# A minibinder for the DUF6950 domain-containing protein of *Pseudosulfitobacter pseudonitzschiae*

Target sequence: MTGIARLPDWRQRLQTYIQDVSRTPFEEGVNDCALFLAGGVAAMTGVDYGAPFRGRYTTIRGGLRVLRRAGFEDHVALAQHHLAAKPVAFANVGDGAIVLSGNERALGIVQGPNVFVLRPEGLGHVPLAAAHSVLVV

Starting binder sequence: SLKELIRKILKKAGIKFSEEQVKKVDETVSNMARYSKGYSDKEKISLVKSIIALFAGNDEAYEKLFGN

Computed backbone of the complex, before any changes:
């Protein structure tokens, strides 16, 4: 038994997680772009790959510093370290996704034809067509 | 109202939700409204469909909401 498999009730856990995120203020180091996918993975699997970083920073620059000290260029590199990539054509609900948001890469959670993304202004969504790759959950 | 839109989308898709489920969709979409400023009507409908599909939690609902 490993912590990398989805729990039997992962669909309900994802529902609850998205509801919770939707009503949680954006806050670096707590509920932010880097930790959004990690929280979803934790909800669906019980394994939180973001745990070493939670509460360790309060600014974007602080977050990058903590990640780089741990050997990761950015939050996408951290996710890619823990989650295998697959083509977007094979995306399943609950998988992670790497999407472009402006000139930056963002991490999202596959909803279906759309991807949930967390930005400073709150939880939103973008088309799955905007994803560059999918991360297996 | 947003609940009226939710019910219209459910009816068109042939999906039956309880009033509790409608309330959860309404609350979740309402909480995402701060992000959705500047969304077209089409984008707002897509958001509502996404949240309905999330709470339905099955492949049939996804097909009914987003299929051809």
């Amino acid at each position: 038994m490993t912590g990398i498999a989805r729990l039997p009730d992962w669909r309900q856990r994802l529902q609850t997680y998205i509801q919770d995120v939707s009503r949680t203020p954006f806050e670096e180091g707590v509920n932010d772009c880097a930790l959004f996918l990690a929280g979803g993975v934790a909800a669906m699997t019980g394994v939180d790959y973001g745990a070493p970083f939670r509460g360790r920073y309060t600014t974007i620059r602080g977050g990058l510093r903590v990640l780089r000290r741990a050997g990761f260029e950015d939050h996408v590199a951290l996710a890619q370290h823990h989650l295998a990539a697959k083509p977007v054509a094979f995306a399943n609900v609950g998988d992670g996704a790497i999407v472009l948001s402006g000139n930056e890469r963002a991490l999202g959670i596959v909803q279906g034809p759309n991807v949930f993304v967390l930005r400073p202004e709150g939880l939103g969504h973008v088309p799955l067509a905007a994803a560059h790759s999918v991360l297996v959950v | 109202s947003l609940k009226e839109l939710i019910r219209k989308i459910l009816k068109k898709a042939g999906i039956k939700f309880s009033e509790e489920q409608v309330k959860k969709v309404d609350e979740t979409v309402s909480n995402m409204a701060r992000y959705s400023k500047g969304y077209s009507d089409k984008e707002k409908i897509s958001l509502v469909k996404s949240i309905i599909a999330l709470f339905a939690g099955n492949d049939e609902a996804y097909e009914k909401l987003f299929g051809n």

All structures and effects on binding described here are computed by a model, not measured.

## Helix 2 and its neighbours

The first mutant carries M32I, in binder helix 2, where Met32 lies against the target's Phe116, Leu123 and Gly124. It is a poorer predicted binder, so the starting sequence remains the working design. Ile32 reaches only Leu123, and the binder's Asn31 and Tyr35 lose hydrogen bonds to target Ser22 and Arg119. The shorter, branched side chain probably cannot span this patch.

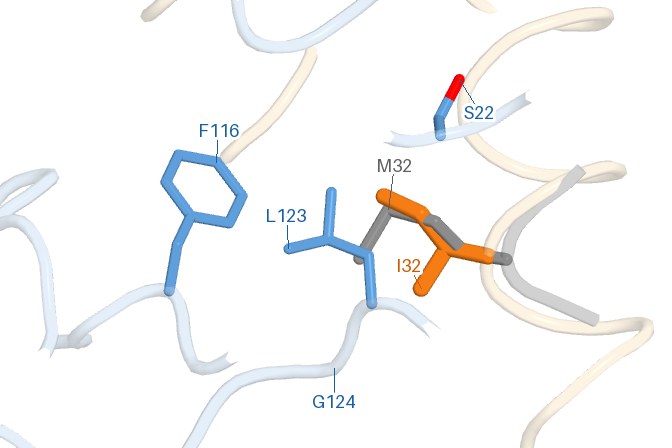
M32I, with the old side chain in gray, the new one in orange, and target Ser22, Phe116, Leu123 and Gly124 in blue. The close-ups each come from a single predicted structure, whose polar contacts are dashed; the text counts only contacts that most of the models share.

M32R+E43Q+L47I+Y62H changes the same methionine, along with Glu43 and Leu47 in helix 3, which respectively graze and contact target His125. In helix 4, Tyr62 covers target Val93, Gln111 and Gly112 and hydrogen-bonds to the Gln111 backbone. The combination is predicted to be very damaging. Arg32 leaves its patch for target His125, and His62 makes only glancing contact. Lost hydrophobic packing is a plausible cause, though no edit is isolated.

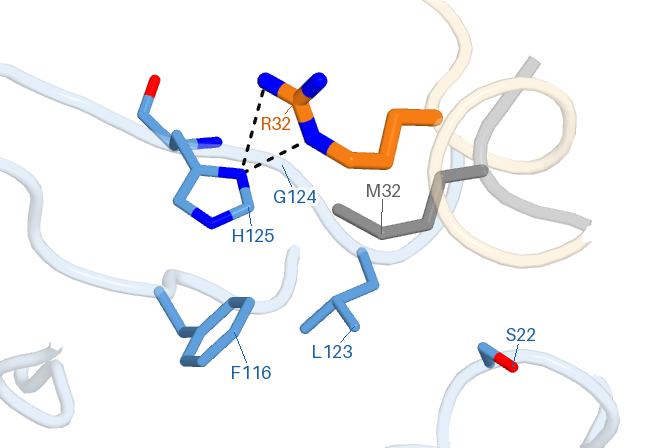
M32R beside target Phe116, Leu123, Gly124 and His125.

Next comes T28V+Y35W+S46H+F55L. Binder Thr28 brushes target Gln19 and Ser22, while Tyr35 hydrogen-bonds to target Arg119 and lies over Glu121, Leu123 and Gly124. In helix 3, Ser46 bonds to target Asn114, and Phe55 rests on target Gln15 and Gln19. This mutant is a far poorer predicted binder. It cannot be placed reliably on the target, so no contacts explain the result.

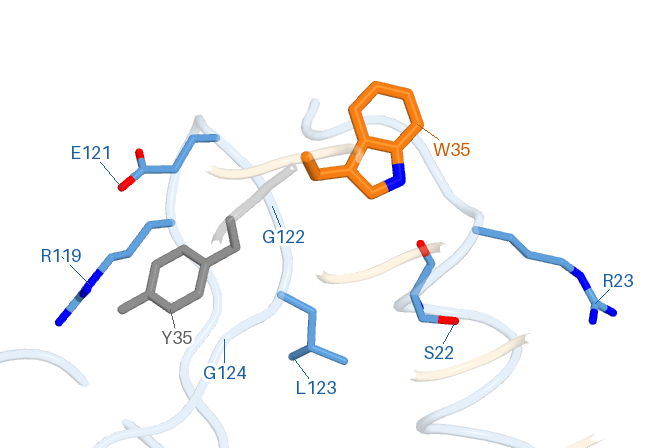
Y35W, overlaid on the earlier design's pose, near target Arg119, Glu121 and Leu123.

K24Y+Y35H+Y39F+G57L alters Tyr35 again, plus Lys24 in helix 2, which skims target Gln19, and two loop residues. Tyr39 contacts target His125 and bonds to its backbone, and the Gly57 backbone bonds to target Arg11. Together the edits are predicted to be severely damaging. His35 holds only target Glu121, and Phe39, lacking the hydroxyl, loses steady contact. Tyr24 stays peripheral, while Leu57 meets target Arg11, Gln12 and Gln15. The lost hydrogen bonds may outweigh this new packing.

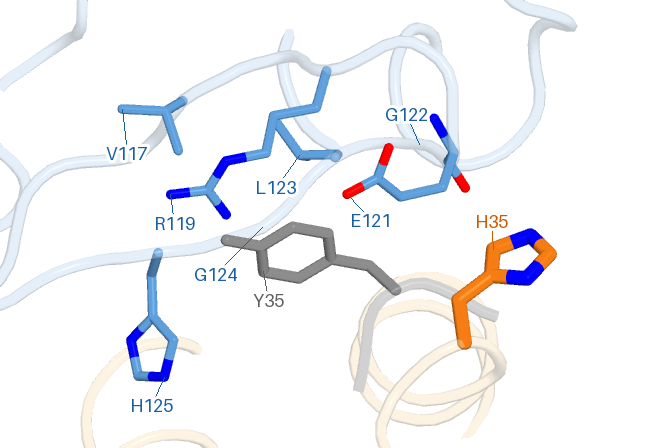
Y35H with target Arg119, Glu121, Leu123 and His125.

Y35K alone replaces the ring lying across target Arg119, Glu121, Leu123 and Gly124. The mutant is a better predicted binder and becomes the working design. Lys35 only brushes target Glu121 and Gly122, while binder Leu54 gains contact with target Phe116. A positive charge near Glu121 may help, but the contacts do not clearly explain the gain.

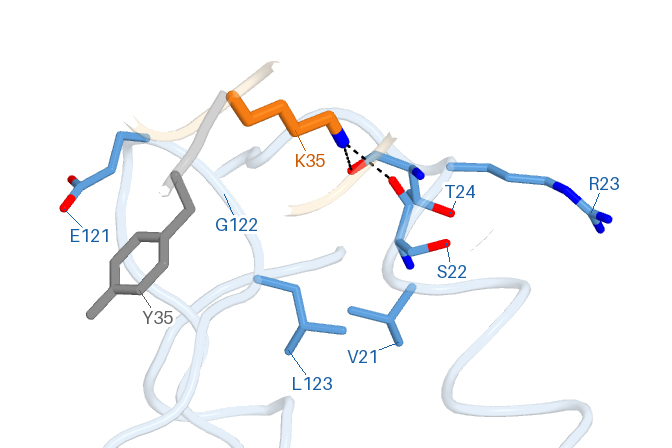
Y35K near target Ser22, Glu121, Gly122 and Leu123.

## The aromatic residues and position 32

M32Q+A53S+F55L+Y62K changes binder Ala53, which grazes target Gln111 from helix 3, and the larger residues Met32, Phe55 and Tyr62, which cover the target around Phe116, Gln15 and Val93, respectively. The result is a much poorer predicted binder, with no dependable placement. Removing so much nonpolar surface at once may be responsible.

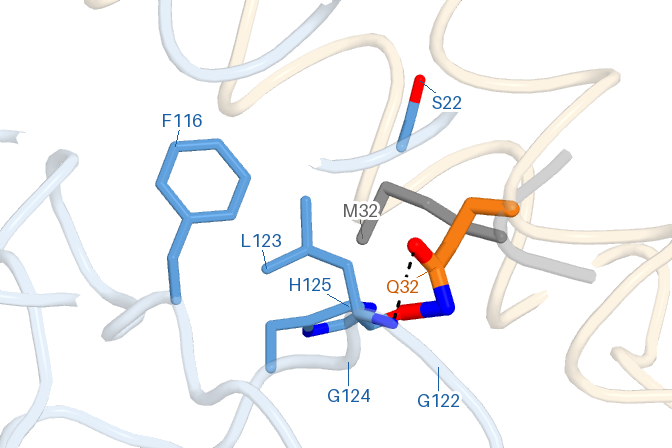
M32Q with target Phe116, Leu123, Gly124 and His125.

In F55N+F66W, the old Phe55 sits on target Gln15 and Gln19, and Phe66 in helix 4 sits on target Pro113. The pair is predicted to be tolerated, but brings no gain and is not kept. Asn55 hydrogen-bonds to Gln15, and Trp66 stays on Pro113. A polar contact may partly stand in for the ring at 55, while either aromatic side chain can stack on proline.

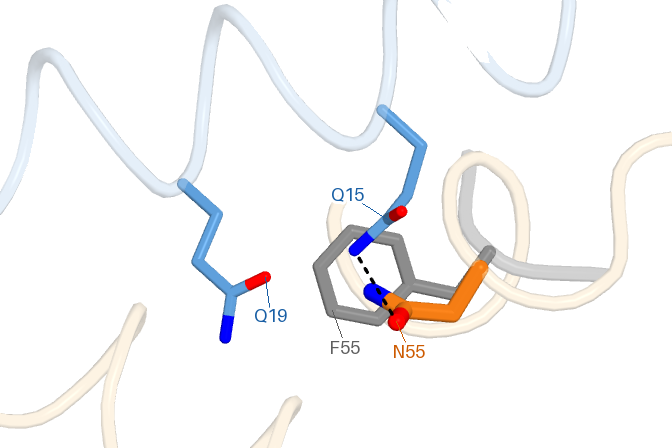
F55N facing target Gln15 and Gln19.

Y62Q replaces the tyrosine that now contacts target Val93, Gln111 and Pro113 and bonds to the Gln111 backbone. Predicted binding is about the same, and the working design stands. Gln62 keeps that bond and adds one to the Gln111 side chain, which may offset the lost ring packing.

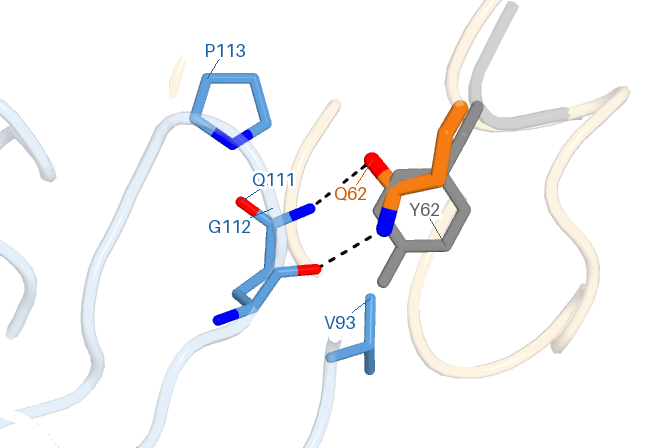
Y62Q among target Val93, Gln111, Gly112 and Pro113.

F55W+Y62L enlarges the ring over target Gln15 and Gln19 and removes the one beside target Gln111. These edits are predicted to be damaging. Trp55 preserves the old contacts, but Leu62 hardly reaches the target and has no polar group for the Gln111 backbone. Binder Ser50 also loses bonds to target Gln111 and His125. Position 62 is the likelier cause, though neither edit is tested alone.

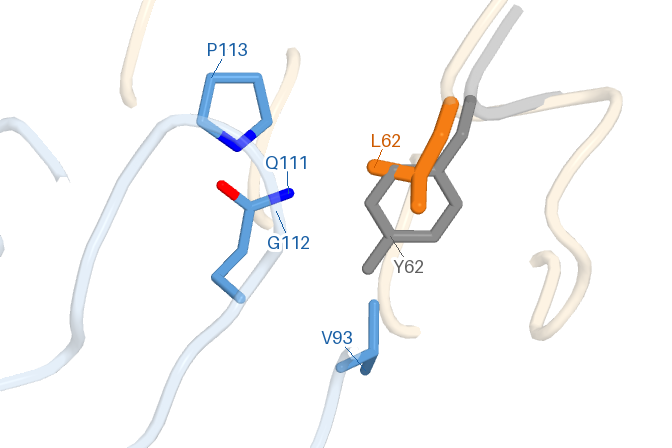
Y62L beside target Val93, Gln111, Gly112 and Pro113.

M32I returns, now alongside Lys35, replacing the methionine on target Phe116, Leu123 and Gly124. Once more the mutant is a poorer predicted binder. Ile32 retains only Leu123, again suggesting insufficient reach. Binder Glu27 also loses a salt bridge to target Arg23, and Asn31 its bond to target Ser22.

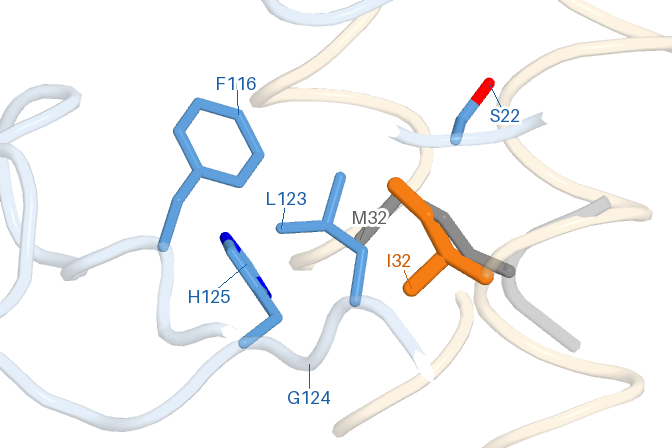
M32I near target Ser22, Phe116, Leu123 and Gly124.

## Helices 3 and 4

S50T+Y62Q pairs the replacement of the tyrosine beside target Gln111 with an edit in helix 3, where Ser50 hydrogen-bonds to target Gln111, Asn114 and His125. The pair is predicted to be advantageous, and both edits join Y35K in the working design. Thr50 keeps the Asn114 bond and presses against target Gln111 and Phe116, while Gln62 bonds to the Gln111 backbone. Since Y62Q alone is neutral, the gain probably comes from threonine's extra methyl group, which adds packing while leaving a hydroxyl available.

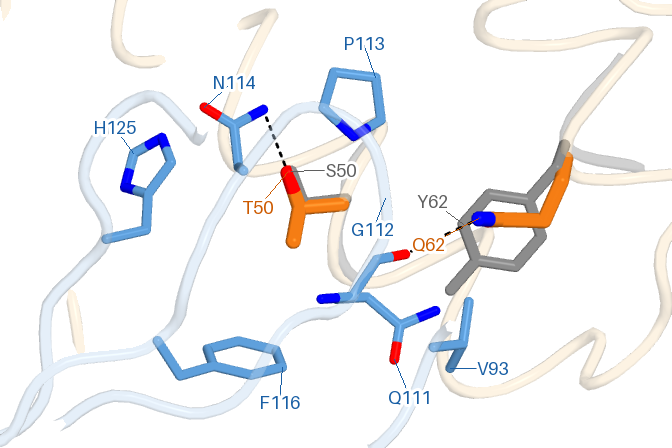
S50T+Y62Q with target Val93, Gln111, Asn114 and Phe116.

Y39N+L47H+L54N+F55Y alters the binder's Tyr39 and Leu47, both on target His125, and Phe55, on target Gln15 and Gln19. It also replaces Leu54 in helix 3, nestled among target Leu14, Gln15, Ile18 and Gln111. A far poorer predicted binder results. Asn39 loses steady contact, and Asn54 leaves Leu14 and Gln15, although it bonds to Gln111. His47 stays on His125, and Tyr55 adds a bond to Gln19. The new polar contacts apparently fail to repay the lost packing.

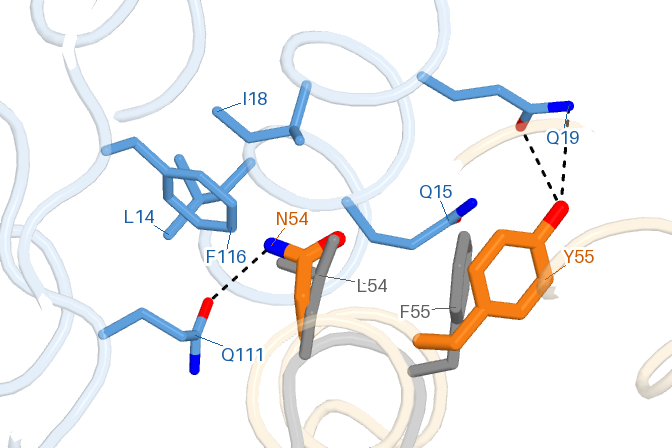
L54N+F55Y against target Leu14, Gln15, Ile18, Gln19 and Gln111.

T50Q lengthens the side chain that sits between target Gln111 and Phe116 and bonds to Asn114. It is predicted to be highly damaging. Gln50 keeps the bond and touches more of the target, but binder Tyr39 comes off target His125, and Gln62 loses its bond to the Gln111 backbone. Glutamine is probably too long here and displaces its neighbours.

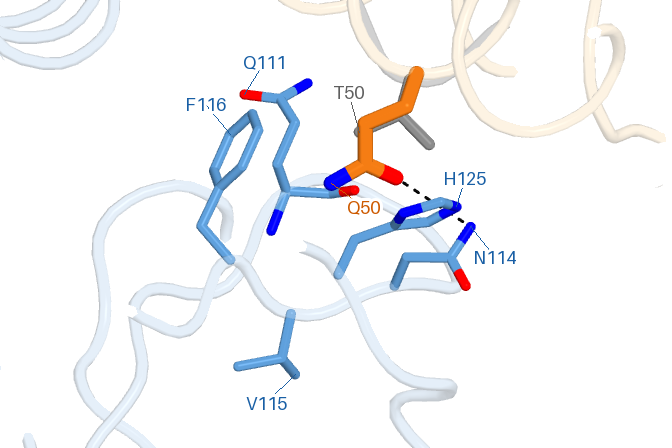
T50Q among target Gln111, Asn114, Phe116 and His125.

E63D shortens a helix 4 residue with no lasting target contact. The edit is predicted to be tolerated, with no real change, and is not carried forward. Asp63 likewise stays off the target and keeps the charge, which likely explains the result.

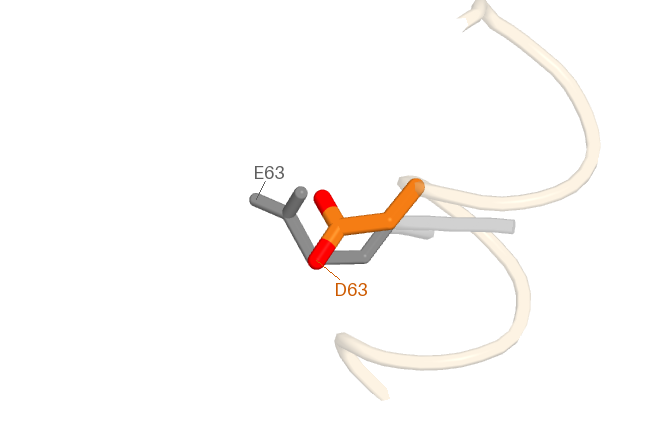
E63D, with no target residue near enough to draw.

L54E replaces the leucine lying against target Leu14, Gln15, Ile18 and Gln111. This single edit gives a much poorer predicted binder. No reliable arrangement of the complex emerges, but burying a carboxylate beside nonpolar Leu14 and Ile18 would be costly, since it must shed water without gaining a good partner.

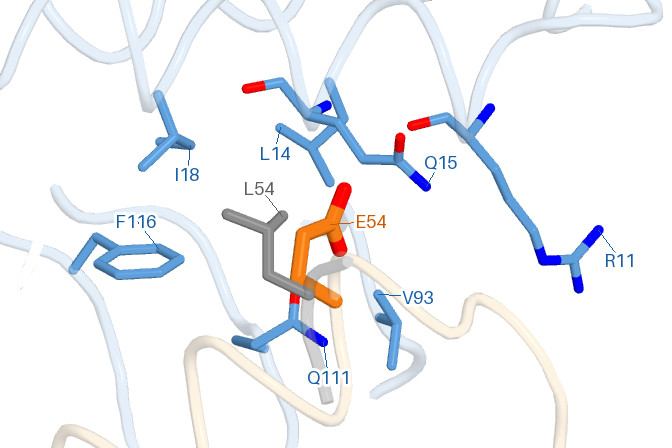
L54E, overlaid on the earlier design's pose, near target Leu14, Gln15, Ile18 and Gln111.

## Helix 2 and the following loop

K24G+M32I+S36N+E43Q changes the binder's Lys24 and Glu43, which skim target Gln19 and His125; Met32, on target Phe116, Leu123 and Gly124; and Ser36, a loop residue without steady contact. The mutant is a better predicted binder, and all four edits are kept. Gly24 and Gln43 remain peripheral, and Ile32 again touches only Leu123. Asn36 now bonds to the Leu123 backbone, and binder Tyr39 to the His125 backbone, although bonds to target Gln15 and Gln111 are lost. Since M32I alone is predicted to be damaging, its companions presumably compensate. Asn36 is a plausible contributor, but no mutant isolates it.

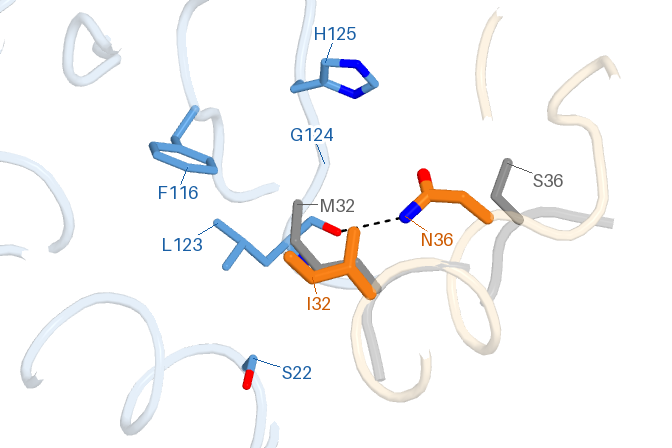
M32I+S36N with target Phe116, Leu123, Gly124 and His125.

## The whole interface

The best design, K24G+M32I+Y35K+S36N+E43Q+S50T+Y62Q, is a far better predicted binder than the start, and its interface is modelled with confidence.

Final binder sequence: SLKELIRKILKKAGIKFSEEQVKGVDETVSNIARKNKGYSDKQKISLVKTIIALFAGNDEAQEKLFGN

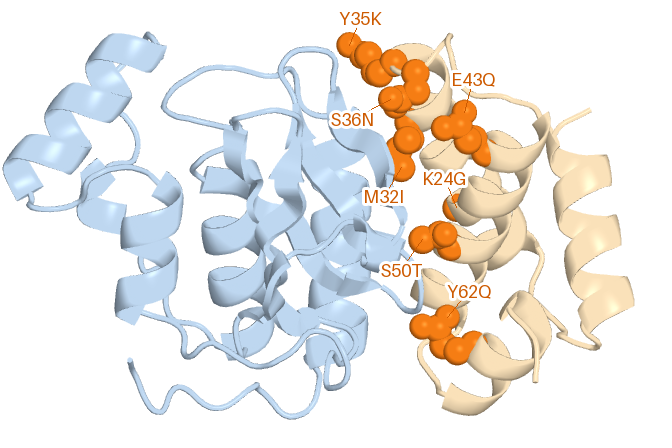
The final complex, with the target pale blue, the binder pale orange and the side chains that differ from the start as orange spheres.

The predictions favor an interface built around binder helix 3. Position 54 suits a hydrophobic side chain against target Leu14 and Ile18. Position 50 suits a compact one, with threonine the best tried, that bonds to target Asn114 and joins binder Ile51 on target Phe116.

Around this core, the favored design has Asn31 bonding to target Ser22, Asn36 and Tyr39 bonding to the target backbone at Leu123 and His125, Leu47 on His125, and an aromatic residue at 66 on target Pro113. Lysine is preferred to tyrosine at 35. Position 62 accepts tyrosine or glutamine, and 55 accepts asparagine, at least alongside Trp66.

The predictions argue against a negative charge at 54, a long side chain at 50, swapping Met32 for isoleucine without accompanying edits, and stripping several packing residues at once.